The target is a DNA breaking-rejoining protein from Acinetobacter.

Target sequence: MPKAAVGQPYQVKIEIEKVILVNGLFVDSNIASRSGLTVNAGAGEPPYSDNTVEIQGTPAQEGKYQIVLEGQTRNAYGGNINFRKKYDLVVLKEIKN

Starting minibinder sequence: SEFTYEGALRQFEEAERFYLENRGRLSEEALDELARFLRRLDWELRVKEREAREHGRVQGVSAAAFRALYERVQRLLAAVQ

Structure prediction before any mutation:
Amino acid sequence: MPKAAVGQPYQVKIEIEKVILVNGLFVDSNIASRSGLTVNAGAGEPPYSDNTVEIQGTPAQEGKYQIVLEGQTRNAYGGNINFRKKYDLVVLKEIKN
Amino acid sequence: SEFTYEGALRQFEEAERFYLENRGRLSEEALDELARFLRRLDWELRVKEREAREHGRVQGVSAAAFRALYERVQRLLAAVQ
Repeated sequence: MPKAAVGQPYQVKIEIEKVILVNGLFVDSNIASRSGLTVNAGAGEPPYSDNTVEIQGTPAQEGKYQIVLEGQTRNAYGGNINFRKKYDLVVLKEIKN
Repeated sequence: SEFTYEGALRQFEEAERFYLENRGRLSEEALDELARFLRRLDWELRVKEREAREHGRVQGVSAAAFRALYERVQRLLAAVQ
């Protein structure tokens, strides 16, 4: 993922493979509730509308966060395939001069 | 080990008791961790509820039972956040 910086507006969309998700997309993160960043389901293009996550806001604190995306897709034989993707978000200190 | 309804119920009840016994004394970090745990539990229960709707029962448990539990999880999550 692109690095963020304290005091700088940040907006990044994560898009996973163009697959049909059985139960939507689970987003797990340790982004603190007061970090200045939010993680939300993003708009995708039909039929893949559940395949995106958006991280946005203006960070208040430097640090390292982890976002894990999990979900299930249905294979051609009626079973489900699990996937898990991990992303690291680094927030740098405020950039001055 | 495998996700089960009985395990999920026990974990939920422990989390609920912990929250209620410590209400007003939990740090922001503790509340964030509790919310993260409850979001995971809600997700797992919703997956099982859907499986039970499609196939009748999962491990002898009905979709209605899974739904009742994740609705309790959602209510606690709303209080924690």

All structures and binding changes described here are computational predictions, and none has been observed in an experiment.

## Mutant 1: R36->E

The binder's R36, on helix 2, lies against target residues D28, S29 and N30 and forms a salt bridge with D28. Relative to the starting design, R36->E sharply reduces predicted binding, and the start remains the incumbent, the best design so far. The mutant cannot be placed reliably on the target. Charge reversal probably turns the attraction to D28 into repulsion.

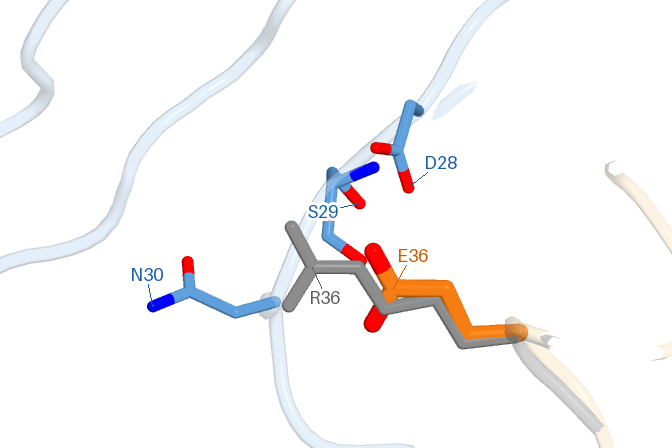
R36->E is overlaid on the earlier pose near target D28, S29 and N30, with the old side chain gray, the new one orange and target residues blue. In every panel, a dashed line is a polar contact in that particular model; only those that persist from model to model count as bonds in the text.

## Mutant 2: D32->A

One helical turn away, the binder's D32 rests on the target loop residue S33, hydrogen bonding to both its backbone and its side chain. With D32->A, predicted binding goes down steeply, so D32 stays. No dependable binding geometry emerges. A methyl side chain cannot accept hydrogen bonds, and the loss suggests that aspartate anchors the helix to this loop.

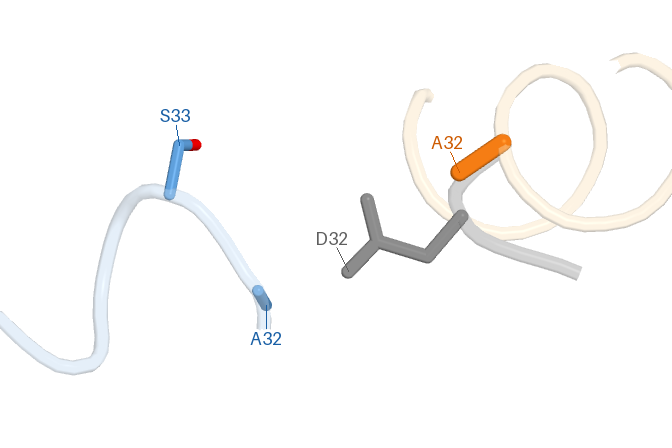
D32->A is shown with target A32 and S33.

## Mutant 3: E28->P

The binder's E28, early in helix 2, hydrogen bonds to target S33 and meets target R34 through packing and a salt bridge. The modelled grip of the E28->P mutant tightens, and it becomes the incumbent. Proline keeps only the packing against R34, so the contacts do not explain the gain. Exposed salt bridges often contribute little, and proline is usually tolerated in a helix's first turn.

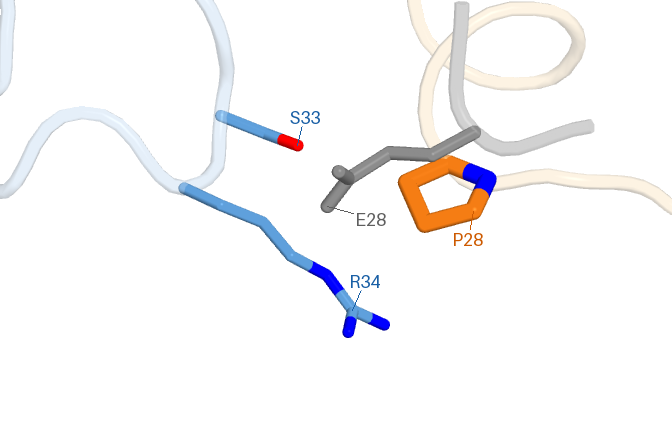
E28->P is shown with target S33 and R34.

## Mutant 4: R50->N

Farther along helix 2, R50 touches target V22 and N23 and hydrogen bonds to the V22 backbone, with the target's R74 nearby. The predicted effect of R50->N is to improve binding, and the mutation is carried forward. Asparagine merely grazes V22. Relief of repulsion between the two arginines plausibly outweighs the lost contacts.

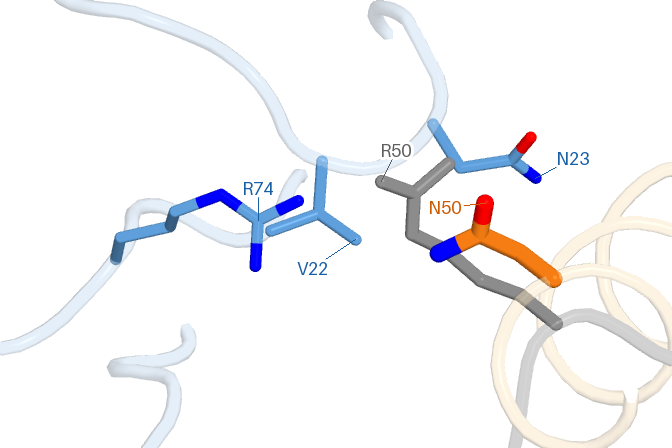
R50->N appears beside target V22, N23 and R74.

## Mutant 5: R46->H

R46, also on the binder's helix 2, makes only glancing contact with target N23. Computed binding goes up with R46->H, which joins the incumbent. Histidine settles against N23, and the binder's N50 gains a hydrogen bond to the same residue. The compact ring seems to fit this loop better than a long, flexible arginine, and may help its neighbor engage.

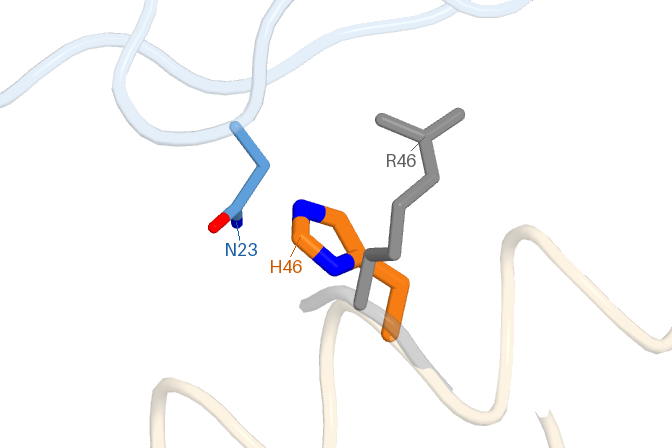
R46->H appears beside target N23.

## Mutant 6: P28->Q

The incumbent's P28 leans on target R34. The predicted grip of the P28->Q mutant neither tightens nor loosens, and proline is retained. Glutamine keeps the R34 contact and hydrogen bonds to target S33, while the binder's D32 loses its packing there. Since two very different neutral residues fare alike, their advantage over glutamate may come from removing its charge more than from proline's rigidity.

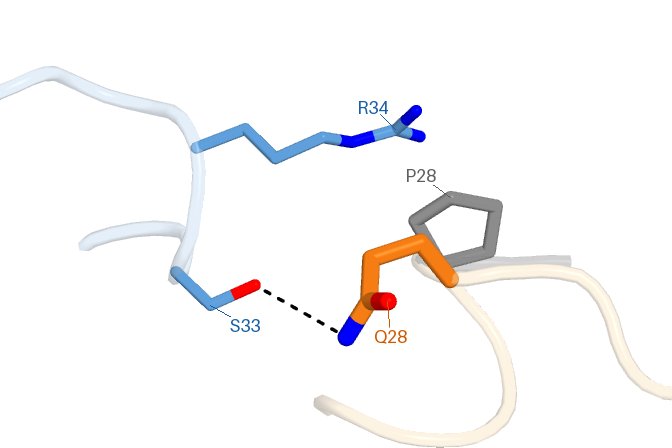
P28->Q is drawn with target S33 and R34.

## Mutant 7: N50->D

The binder's N50 now lies against target N23 and hydrogen bonds to it. N50->D reduces predicted binding relative to the incumbent and is set aside. Aspartate still touches N23 but loses the hydrogen bond, and the binder's V47 trades its contact with N23 for one with target Q72. The two side chains are nearly the same size, so asparagine's neutrality or its ability to donate a hydrogen bond probably matters.

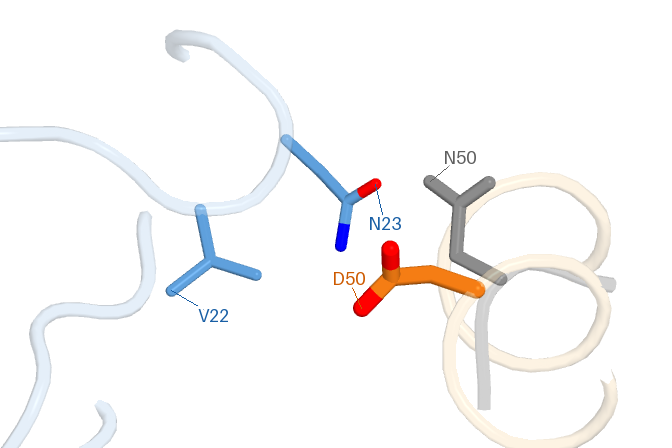
N50->D is drawn with target V22 and N23.

## Mutant 8: E54->F

Near the end of helix 2, the binder's E54 forms a salt bridge with R74 on a target strand. Under E54->F, computed binding stays put, and the incumbent is unchanged. Phenylalanine finds no lasting contact with the target. The salt bridge apparently adds little, perhaps because water solvates the separated charges about as well.

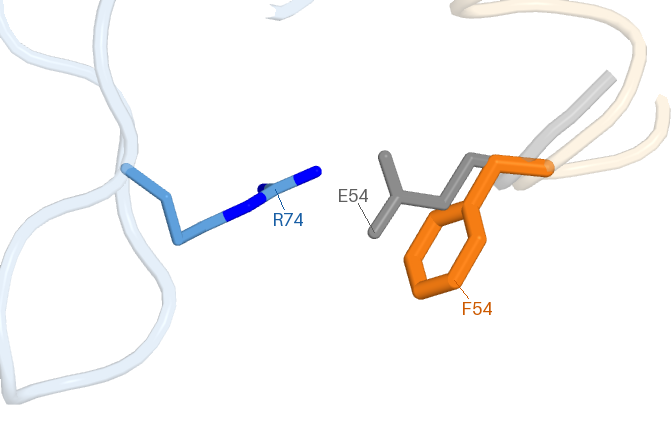
E54->F is shown with target R74.

## Mutant 9: R39->L

R39, midway along the binder's helix 2, only brushes target F26 and S29. The modelled grip of the R39->L mutant loosens greatly, so arginine is kept. The mutant has no well-defined position on the target. Such sparse contacts do not account for so large a loss, though arginine might contribute through longer-range attraction to the target's acidic residues.

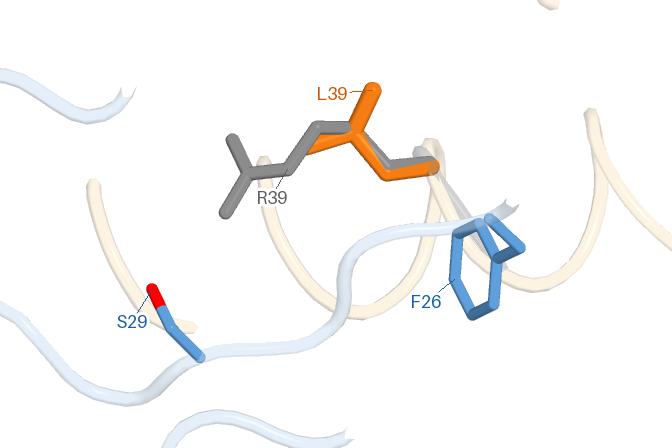
R39->L is overlaid on the earlier pose beside target F26 and S29.

## Mutant 10: E54->D

This mutation shortens the binder's E54, the partner of target R74, while preserving its charge. E54->D does essentially nothing to predicted binding, and glutamate stays. Aspartate makes no persistent contact with the target. A small acid and a large aromatic residue both give up the salt bridge without evident cost, which strengthens the inference that it is dispensable.

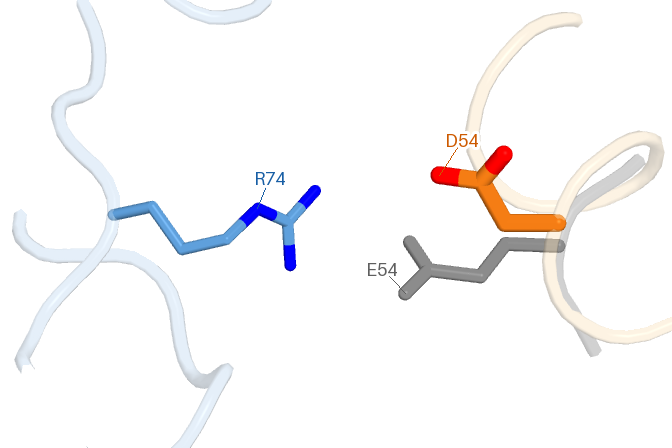
E54->D is shown with target R74.

## Mutant 11: R40->Y

From helix 2, the binder's R40 lies over target F26 and forms salt bridges with target D28 and E70, all in strands. Predicted binding falls a long way with R40->Y, and the incumbent stands. No reliable arrangement of the complex is found. Tyrosine could in principle pack against F26, but it cannot balance the acidic pair, which is the likely source of the loss.

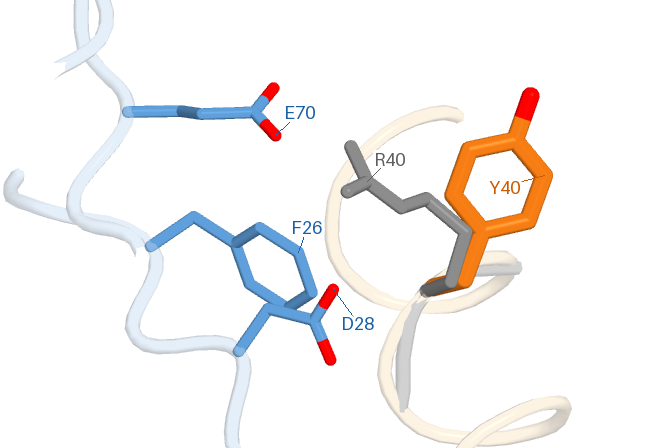
R40->Y is overlaid on the earlier pose with target F26, D28 and E70.

## Mutant 12: N50->M

The binder's N50 meets target N23 through both packing and a hydrogen bond. The expected grip of the N50->M mutant loosens, and asparagine is retained. Methionine preserves only the packing, and the binder's V47 loses touch with N23. Aspartate gives up the same interactions, so this site seems to reward a neutral amide over either an acid or hydrophobic bulk.

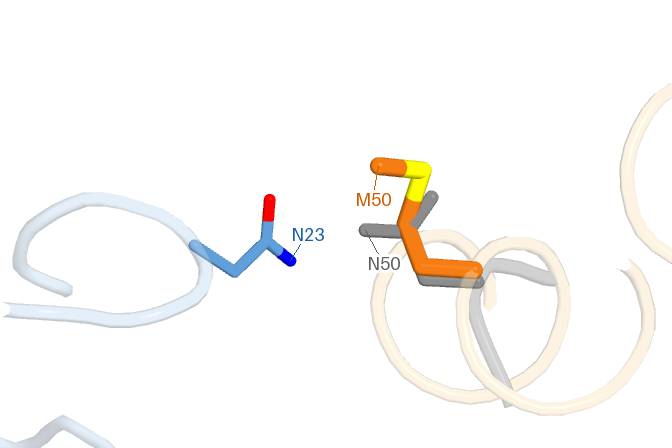
N50->M appears beside target N23.

## Mutant 13: V47->L

V47, on the binder's helix 2, sits against target N23. V47->L improves predicted binding, and this mutant becomes the incumbent. Leucine touches the same residue, so no new partner explains the gain. Its longer side chain may fit more snugly, and leucine generally favors a helix more than the beta-branched valine does.

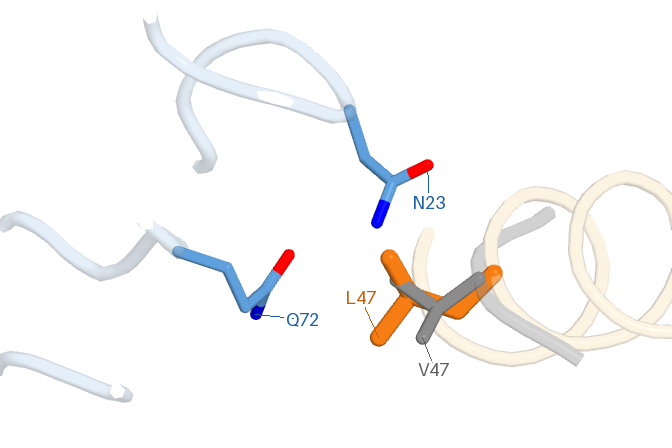
V47->L appears beside target N23 and Q72.

## Mutant 14: R39->M

Here a long, flexible, neutral side chain replaces the binder's R39, which lightly touches target F26 and S29. Computed binding drops sharply with R39->M, and the mutation is discarded. The binder's placement becomes uncertain. Methionine offers much of arginine's reach yet fares like leucine, which points to a role for the charged guanidinium tip.

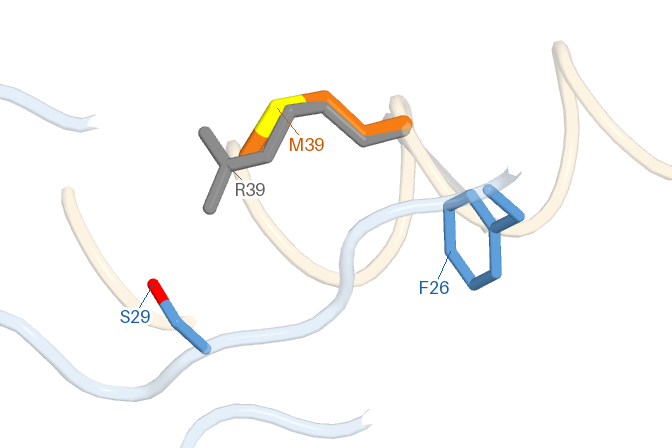
R39->M is superimposed on the earlier pose near target F26 and S29.

## Mutant 15: R39->S

Serine puts a small polar group where the binder's R39 skims target F26 and S29. The predicted grip of the R39->S mutant is far looser, and the incumbent holds. Again no trustworthy bound geometry results. Added hydrophobicity is therefore unlikely to be the whole problem at this position, and the loss of arginine itself is the simpler explanation.

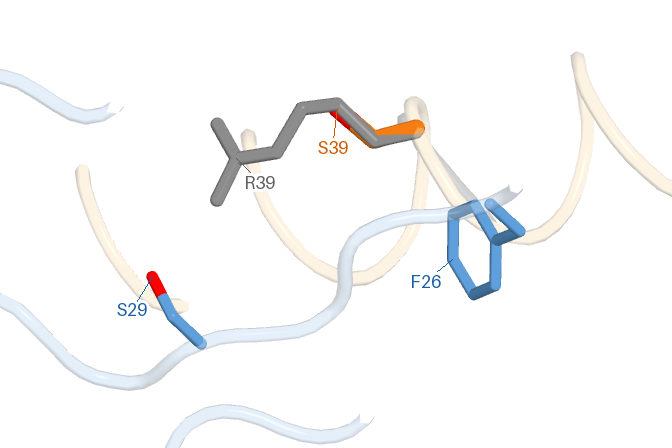
R39->S is overlaid on the earlier pose near target F26 and S29.

## Mutant 16: Y70->R

The binder's Y70 lies on helix 3 and has no sustained contact with the target. The effect of Y70->R is to improve modelled binding, and it is adopted. Arginine makes no lasting target contact either, so the interface offers no direct explanation. A change in overall charge or in how the binder's helices sit together is possible.

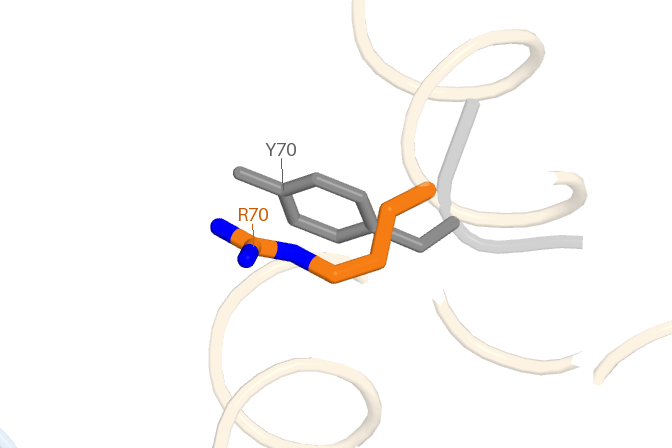
Y70->R is shown with no target residue close enough to be drawn.

## Mutant 17: R39->E

This mutation reverses the charge of the binder's R39, at the fringe of target F26 and S29. With R39->E, predicted binding goes down severely, and arginine remains. The mutant finds no convincing seat on the target. Repulsion from target D28 could contribute, but neutral replacements also cause large losses, so the common cause is probably the missing arginine.

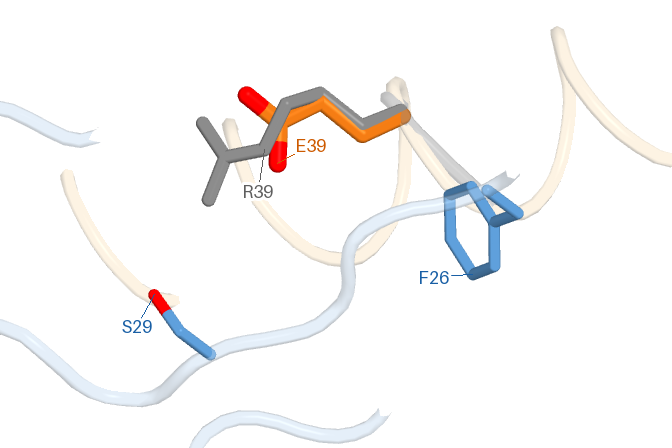
R39->E is superimposed on the earlier pose beside target F26 and S29.

## Mutant 18: D32->T

The binder's D32 holds target S33 through packing and hydrogen bonds to its backbone and side chain. The computed grip of the D32->T mutant loosens greatly, and aspartate is kept. Threonine retains the backbone hydrogen bond and touches target N30 and A32, but the binder shifts. The backbone of its L31 now hydrogen bonds to target S33, and those of its A79 and V80 to target R34.

Meanwhile, the binder's P28 leaves R34 and its R40 loses the salt bridge to target D28. The new contacts evidently do not compensate. Together with the alanine result, this suggests that aspartate's full hold on S33 keeps the rest of the helix in register.

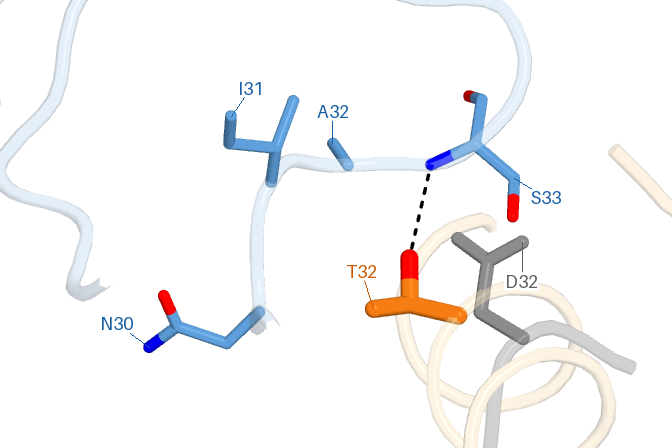
D32->T is drawn with target N30, I31, A32 and S33.

## The resulting design

The best design carries E28->P/R46->H/V47->L/R50->N/Y70->R. It is predicted to bind far better than the start, and its interface is modelled with confidence.

Final sequence: SEFTYEGALRQFEEAERFYLENRGRLSPEALDELARFLRRLDWELHLKENEAREHGRVQGVSAAAFRALRERVQRLLAAVQ

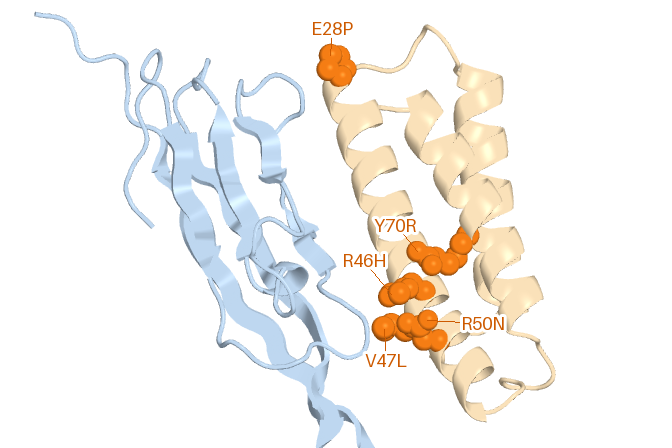
The whole final complex is shown with the target pale blue, the binder pale orange and the side chains that differ from the start as orange spheres.

## What the target wants from a binder

The predictions favor a helix with a charged core of contacts. Binder position 32 calls for aspartate to hold target S33, and positions 36 and 40 for arginines that meet target D28, with R40 also reaching E70. Position 39 favors arginine too, despite its faint contacts. Every replacement tried at these four positions causes a large predicted loss, so their charges are best preserved. The binder's W43 covers the target from N23 to F26, although no mutant tests its contribution.

Around target N23, the predictions favor histidine at binder position 46, leucine at 47 and a hydrogen-bonding asparagine at 50. Arginine at 46 or 50 is best avoided, as are aspartate and methionine at 50.

The ends of the helix are more permissive. Binder position 28 does as well with glutamine as with proline, while glutamate is less favorable, and position 54 accepts glutamate, aspartate or phenylalanine. Away from the interface, arginine is preferred to tyrosine at binder position 70. Overall, the predictions favor protecting the central salt bridges to the target's acidic residues, and give little reason to pursue peripheral ones to its R34 and R74.